The target was a DUF4325 domain-containing protein from Methanobrevibacter.

Target sequence: MVLIKLKEEFGVDLGSRSYAVKLFENLKNSSSKTTIDFEGIEFVSRSFSQEYLNSRLMADFEMEEINVPDAVRKMFNVVLKNNDIDMRY

Starting antibody Fv, numbered sequentially along each chain: VH: EVQLVESGAEVKKPGSSVKVSCKASGDIFSSFDISWVRQAPGQGLEWMGGITPKSGTANYAQKFQGRVTITADESTSTAYMELSSLRSEDTAVYYCARVKQILRFLLGSPPVMIVWGQGTTVTVSS VL: QSALTQPASVSGSLGQSVTISCTGSSSDIGEDNSVSWYQQHPGKAPNLMIYDALVALGVSNRFSGSKSGNTASLTISGLQAEDEADYYCSSSNLSYIFVFGGGTKLTVL

Backbone model:
């Protein structure tokens, strides 16, 4: 059983796609259940969320997410269900 | 990486039964569902049913209720689909697919078929 | 008779965009359903391309998915020769029931 606390690994802001890439690179040889703890996360970018969800979809090991803040849930829903947000800045 | 390997092609007579196997590689066979989808020559995809291997609970499309039985054996990481009372219109390629729900905490996130087997050709002829 | 209706065929020229529609009842493709799109080349198994608006890992972002009311759409921009294939929509619910569209043959001119 593996526990990853995202705030400890990346800080309170998950603003980069590379954080999701690094997270899943560290897990790709895992044969045990992995728990991702979102406690204390204050922000996720669209790019992090897209990479996280793509990697999560294709993961071939057991995972769960705990302590997911409302802001993270909302961004993940935007990426999955409603893609009419364009952040071209 | 999970792969699904299906059993070999079958030639069957009308009225008989066929049982197709779908073996999953990897450590987590019981952690996701297996669905069965068929495709008759020149036709589209048709969902037949699926199973949750951990509980052994199967569900079936209405069209196949009563003719199809879907089972799983955790010890061999293998799912099975058996179709009885075969007819010529059951001639098709039979696919198994790994079914996954992305995020349990995300309300309204239904499952998707993420990995497909190579397909098993079943021919029903005299 | 598919639960979801797709056009039988669509075509587009290299570099253009095409959109494939997928329509059904509110119980088959409504608010409580997620839509997936699968690509199938001749003689091959289907491959997942799109789940709702999420582009599957390893699939080009030239592919995009959307849904409005009871109609889902797959859009392929910058058409390439390799995009020529059959495309199926599928809808699923939380009871793990799936339905498929009849499929659309995409021809790249």
């Amino acid at each position: 059983m593996v526990l990853i606390k995202l705030k400890e690994e990346f800080g309170v802001d998950l603003g980069s796609r590379s954080y999701a890439v690094k997270l899943f690179e560290n897990l790709k040889n895992s044969s045990s259940k992995t728990t991702i703890d979102f406690e204390g996360i204050e922000f996720v970018s669209r790019s992090f969320s897209q990479e996280y969800l793509n990697s999560r979809l294709m993961a071939d090991f057991e995972m769960e997410e705990i302590n997911v803040p409302d802001a993270v849930r909302k961004m993940f829903n935007v990426v999955l269900k409603n893609n009419d947000i364009d952040m071209r800045y | 990486e999970v792969q699904l390997v299906e059993s070999g092609a079958e030639v069957k007579k009308p009225g008989s039964s066929v049982k197709v196997s779908c073996k999953a590689s990897g450590d987590i066979f019981s952690s996701f569902d297996i669905s069965w989808v068929r495709q008759a020559p020149g036709q589209g995809l048709e969902w037949m049913g699926g199973i949750t291997p951990k509980s052994g609970t199967a569900n079936y499309a209405q069209k196949f209720q009563g003719r199809v039985t879907i089972t799983a054996d955790e010890s061999t990481s293998t799912a099975y689909m058996e179709l009885s009372s075969l007819r010529s219109e059951d001639t098709a390629v039979y696919y198994c697919a790994r079914v996954k729900q992305i995020l349990r905490f995300l309300l309204g996130s239904p499952p998707v078929m993420i990995v497909w087997g190579q397909g098993t050709t079943v021919t029903v002829s005299s | 008779q598919s639960a979801l209706t797709q056009p039988a065929s669509v075509s587009g020229s290299l570099g253009q965009s095409v959109t494939i529609s997928c329509t059904g009842s509110s119980s088959d493709i409504g608010e409580d359903n997620s839509v997936s799109w699968y690509q199938q080349h001749p003689g091959k198994a289907p491959n997942l391309m799109i789940y709702d608006a999420l582009v599957a890992l390893g699939v080009s972002n030239r592919f995009s998915g959307s849904k409005s009311g009871n109609t889902a759409s797959l859009t392929i921009s910058g058409l390439q020769a390799e995009d020529e294939a059959d495309y199926y929509c599928s809808s699923s619910n939380l009871s793990y029931i799936f339905v498929f569209g009849g499929g659309t043959k995409l021809t790249v001119l």

All structures and outcomes here were computed from predictions of the binding interface rather than measured.

The first candidate combined VL S34D with VL L57G and was predicted to bind far worse than its parent, the starting design. VL S34 had hydrogen-bonded to target K81, and VL L57 had rested against target M58. The variant could not be placed reliably on the target. Glycine leaves no side chain to cover a methionine, which may have hurt, but the effects of the two edits could not be separated.

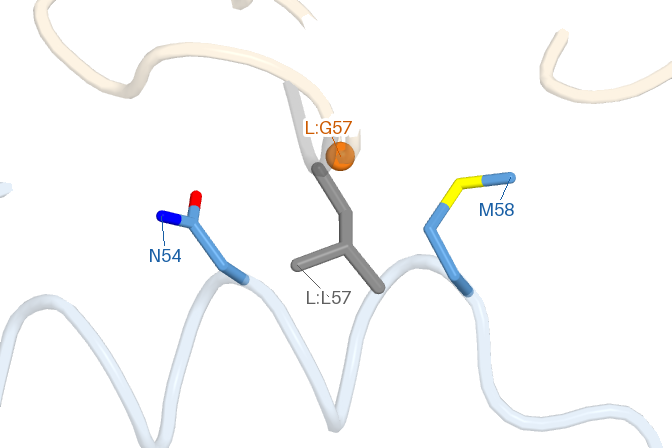
VL L57G is overlaid on the parent's pose near target N54 and M58, with the old side chain in gray, the new residue in orange and the target in blue. Here and below, any dashes link polar atoms that lie close in one sampled model; the text goes by what most predictions agree on, which may be fewer bonds.

With VL L54K, predicted binding was also much worse. The leucine had nestled among target L53, N54 and L80, while the lysine variant found no convincing binding position. Burying a charge between leucines costs it the surrounding water without offering an opposite charge in return, a likely source of the loss.

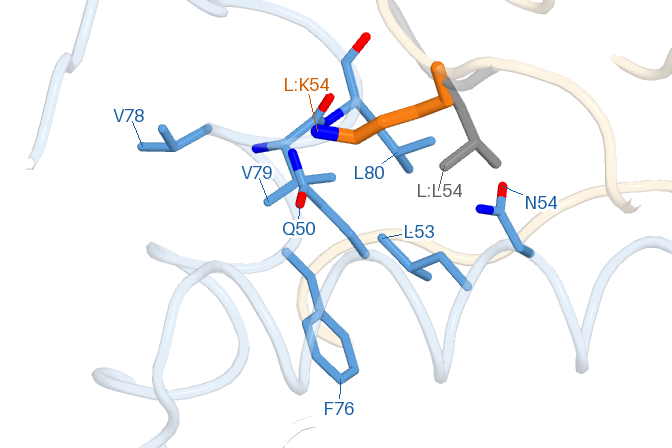
VL L54K is superimposed on the parent's pose among target Q50, L53, N54, F76, V78, V79 and L80.

VH I28K left predicted binding about the same, so the parent was kept. Isoleucine had touched target F61, and lysine preserved that contact while also reaching target D60. Its long carbon stem can stand in for a hydrophobic side chain, but no salt bridge to the aspartate appeared.

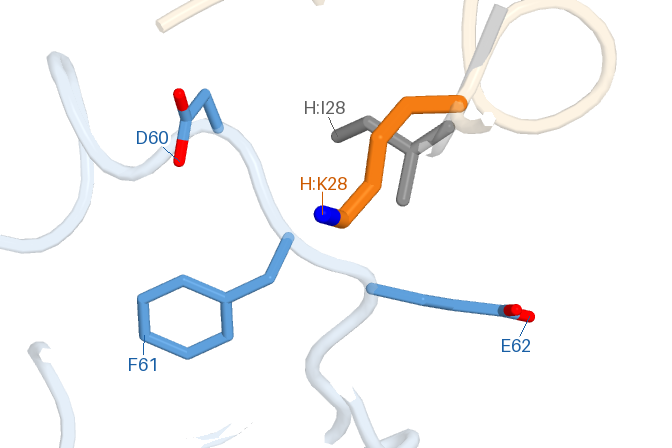
VH I28K is shown beside target D60, F61 and E62.

Next came VH G108W, in CDR-H3, which was predicted to bind far worse. The glycine had only grazed target K81, and the tryptophan variant gave no dependable complex. With so little direct contact to lose, the cause may have lain in the loop itself, since glycine allows tight turns that a bulky residue resists.

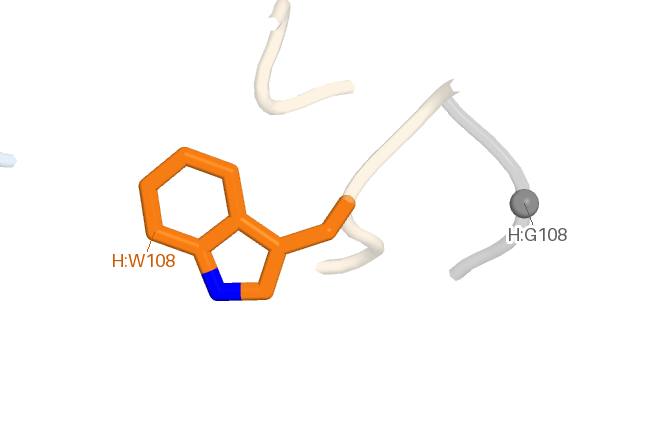
VH G108W is overlaid on the parent's pose, with no target residue close enough to draw.

Pairing VH I102F with VH F105Y made predicted binding much worse. VH I102 had leaned on target L57, while VH F105 had lain against target E65, V68, R73 and F76 and made a backbone hydrogen bond to R73. The new arrangement was too uncertain to read. Either the larger ring or the added hydroxyl could have disturbed the loop, and this candidate could not say which.

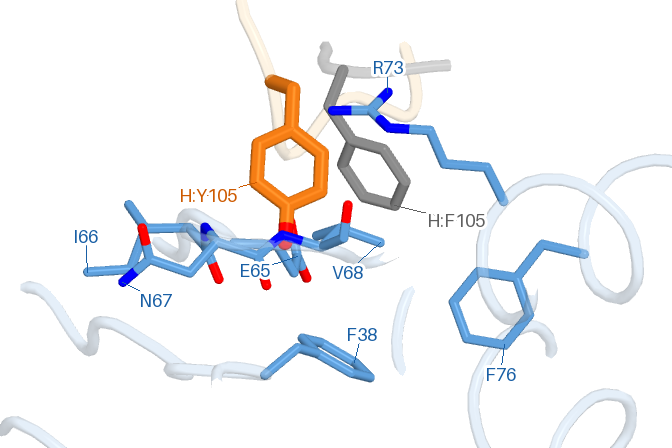
VH F105Y is laid onto the parent's pose near target residues including E65, V68, R73 and F76.

The candidate carrying VL L54I was predicted to bind about as well as the parent and was not adopted. Isoleucine retained the contacts with target L53, N54 and L80 and added V79, while VH K100 stopped packing against target L57. This patch apparently accepted a differently branched hydrophobic side chain of the same size.

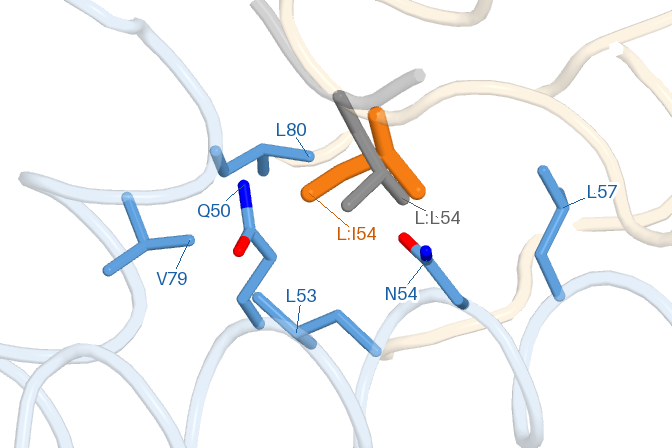
VL L54I is shown among target Q50, L53, N54, L57, V79 and L80.

VL V55I likewise made little difference to predicted binding and was set aside. Both residues made a backbone hydrogen bond to target N54, an interaction that need not depend on the side chain. Elsewhere, VH L103 lost its contact with target R56 at no evident cost.

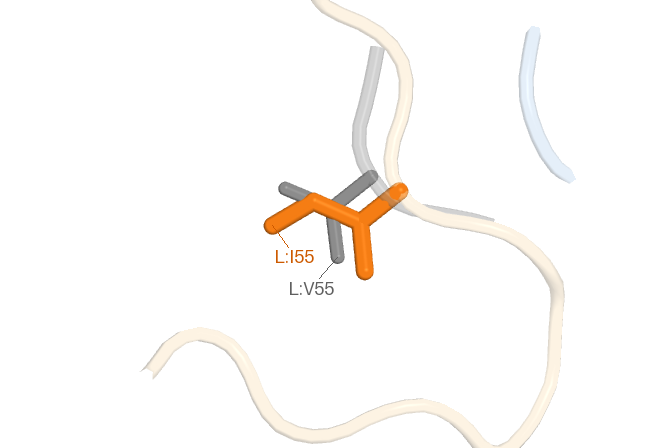
VL V55I is shown with no target residue near enough to draw.

A candidate with VH K100R and VH F105G was predicted to bind far worse. Despite lying near the positive charge of target R56, VH K100 had hydrogen-bonded to the backbone of target R56, L57 and A59. No trustworthy pose emerged after the edits. Arginine keeps the charge but changes the geometry of the donors, and glycine both removes the VH F105 ring and loosens the loop, so either could have contributed.

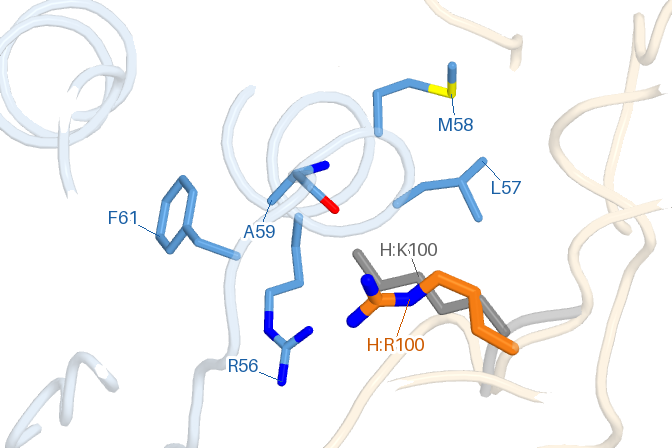
VH K100R is overlaid on the parent's pose beside target R56, L57, M58, A59 and F61.

VH F105D was predicted to bind better, and this candidate became the parent. The aspartate made no lasting contact with the target, giving up everything the phenylalanine had touched. Its neighbours stepped in: VH L106 packed against target V68 and made a backbone hydrogen bond to R73, and VH L107 met target F76. A residue that prefers water may have encouraged the loop to present these leucines instead. An edit can thus help without touching the target itself.

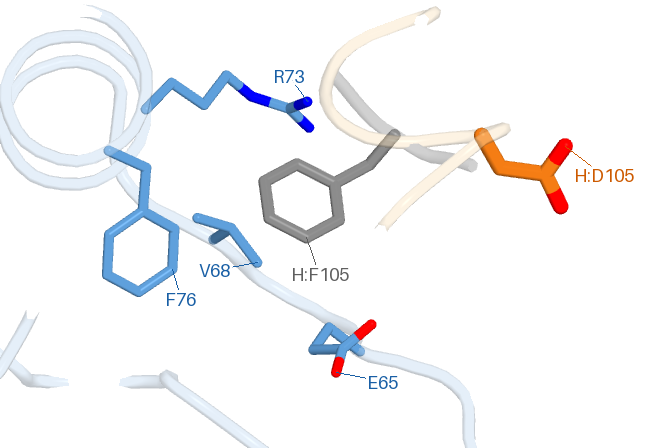
VH F105D is shown with target E65, V68, R73 and F76.

On the new parent, VL V55A left predicted binding essentially unchanged and was not carried forward. The backbone hydrogen bond to target N54 survived, and VL Y51 gained a contact with target L57. Since both a larger and a smaller residue were tolerated, the backbone seemed to do the work here.

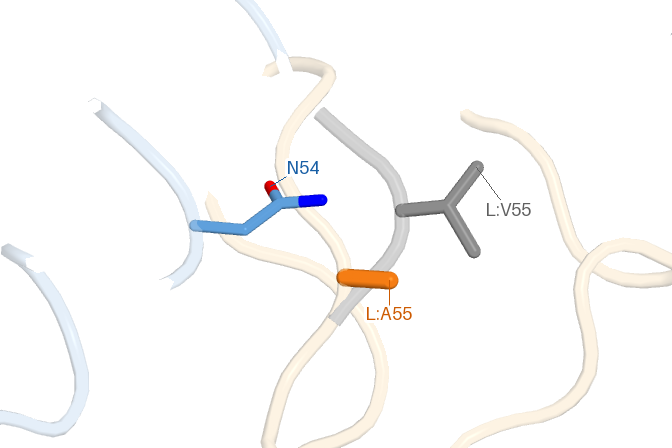
VL V55A is shown next to target N54.

Predicted binding became far worse with VL L54F. The leucine's packing around target L53 and N54 gave way to a complex that could not be modelled with confidence. Phenylalanine is hydrophobic too, so the likelier problem was a ring too broad for the space that leucine and isoleucine had fitted.

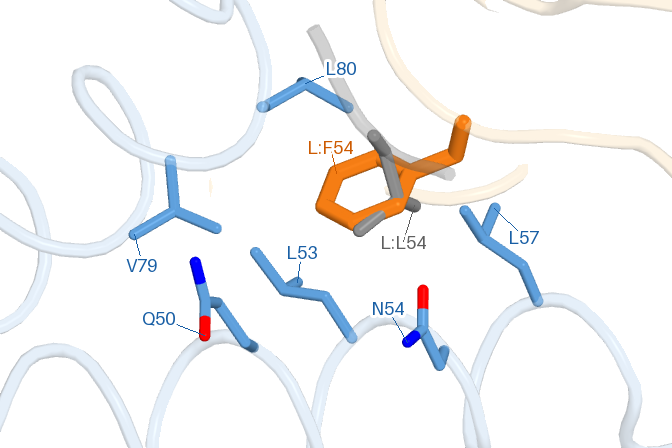
VL L54F is shown among target Q50, L53, N54, L57, V79 and L80.

Together, VH I102Q and VH L107T gave a candidate predicted to bind much worse. The original residues had covered target L57 and F76, respectively, and their replacements yielded no reliable pose. Both edits brought polar groups to hydrophobic contacts, a plausible explanation, although neither was tested alone.

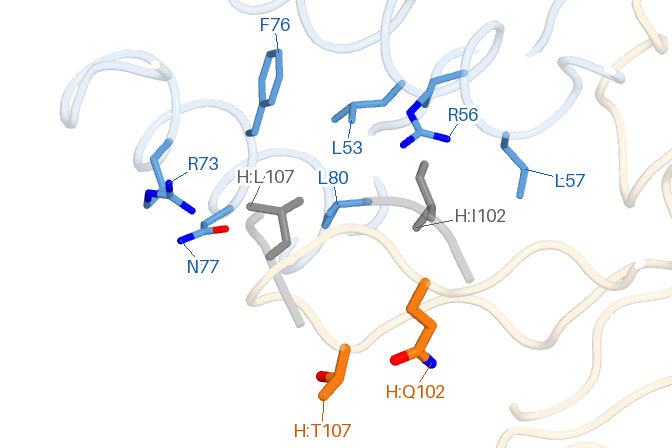
VH I102Q and VH L107T are shown with target L53, R56, L57, R73, F76, N77 and L80.

VL L54P was predicted to bind far worse than the parent, and its placement on the target was uncertain. Proline lacks the reach that leucine had used against target L53 and N54. It also constrains the backbone, which may have upset the hydrogen bonds made by neighbouring CDR-L2 residues.

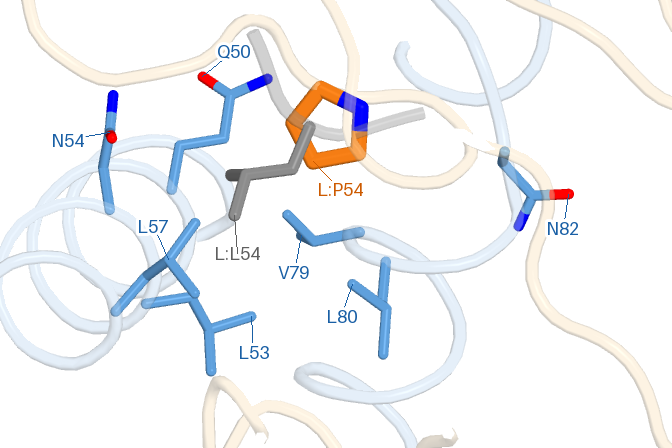
VL L54P is superimposed on the parent's pose near target Q50, L53, N54, L57, V79, L80 and N82.

The single edit VH K100Q sharply worsened predicted binding. Lysine had packed against target L57 and bonded to the backbone of target R56, L57 and A59, whereas glutamine produced no credible complex. Backbone carbonyls at the end of a helix welcome a positive group, and the shorter, neutral glutamine probably could not serve them as well.

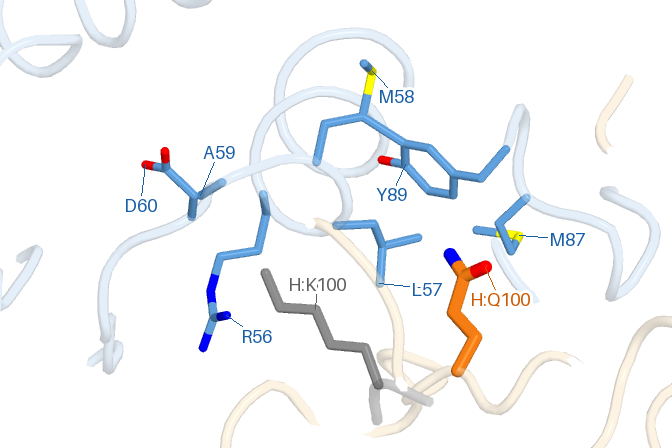
VH K100Q is shown near target residues including R56, L57, M58, A59 and D60.

Combining VH I102F with VL A56V gave a candidate predicted to bind far better, and both edits were carried forward. Where VH I102 had touched target L57, phenylalanine spread across target L53, R56 and L57. VL A56 had merely brushed target N54, while valine packed against target M58. Meanwhile, VH L103 lost its contact with target L53, and VH L106 lost its hydrogen bond to target R73.

Broader hydrophobic coverage probably outweighed those losses, though neither edit could be credited alone. VH I102F had fared badly alongside VH F105Y on the earlier parent, a reminder that a poor pair does not rule out each of its members.

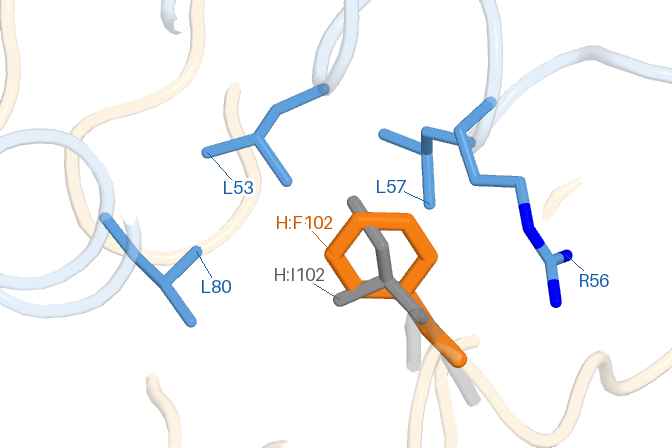
VH I102F is shown against target L53, R56, L57 and L80.

The candidate with VH Q101D, VH I114L and VL L57F was predicted to bind better and replaced the parent. Neither residue at VH 101 held a steady target contact. VH I114 had none in the parent either, but leucine reached target L57 and M58. VL L57 had been touching target N54 and S55, and phenylalanine extended this to target E51 and M58 while adding a backbone hydrogen bond to N54. Elsewhere, VL A53 gained packing against target K81, and VH K100 lost its bond to the backbone of target R56. Fuller coverage of the helix may explain the gain, but each edit's share was unknown.

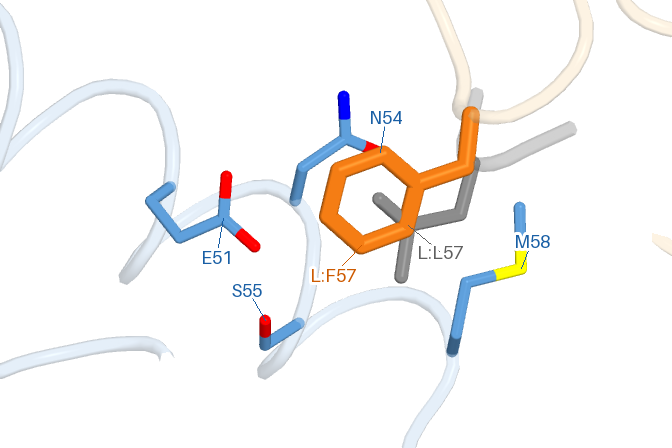
VL L57F is shown with target E51, N54, S55 and M58.

That candidate was the best overall and was predicted to bind far better than the start, with a confidently modelled interface. It carried Q101D, I102F, F105D and I114L in VH, and A56V and L57F in VL.

Final design: VH: EVQLVESGAEVKKPGSSVKVSCKASGDIFSSFDISWVRQAPGQGLEWMGGITPKSGTANYAQKFQGRVTITADESTSTAYMELSSLRSEDTAVYYCARVKDFLRDLLGSPPVMLVWGQGTTVTVSS VL: QSALTQPASVSGSLGQSVTISCTGSSSDIGEDNSVSWYQQHPGKAPNLMIYDALVVFGVSNRFSGSKSGNTASLTISGLQAEDEADYYCSSSNLSYIFVFGGGTKLTVL

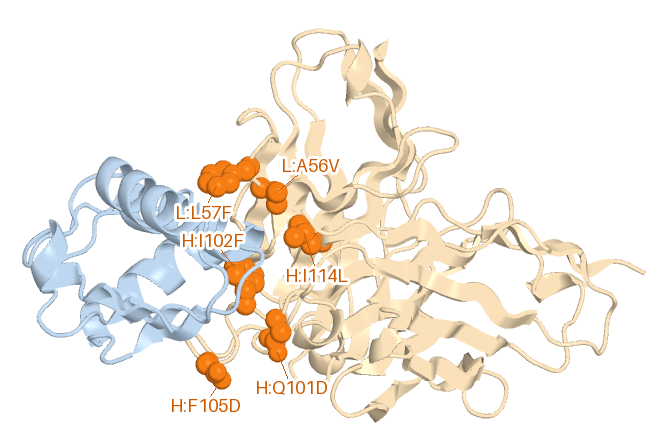
The whole final complex is shown with the target in pale blue, the binder in pale orange and the side chains that differ from the start as orange spheres.

The predictions favored broad hydrophobic coverage of the target helix from E51 to M58, supplied by VH F102, L103 and L114 and by VL L54, V56 and F57. At VL 54 they favored leucine or isoleucine. Around target V68, R73 and F76, they preferred VH L106 and L107 in contact, with aspartate rather than phenylalanine at VH 105.

The favored polar anchors were VH K100 against the backbone of target L57 and A59, and a hydrogen bond from VL S34 and a salt bridge from VL D52 to target K81. Backbone hydrogen bonds tied VL A53 to target L80, and VL V55 and F57 to target N54. There was room for variation at VL 55 and VH 28.

The predictions argued against lysine, phenylalanine or proline at VL 54, glutamine at VH 100 and tryptophan at VH 108. Less certainly, because those edits came in pairs, they also disfavored stripping the side chain from VL 57 or making VH 102 and 107 polar.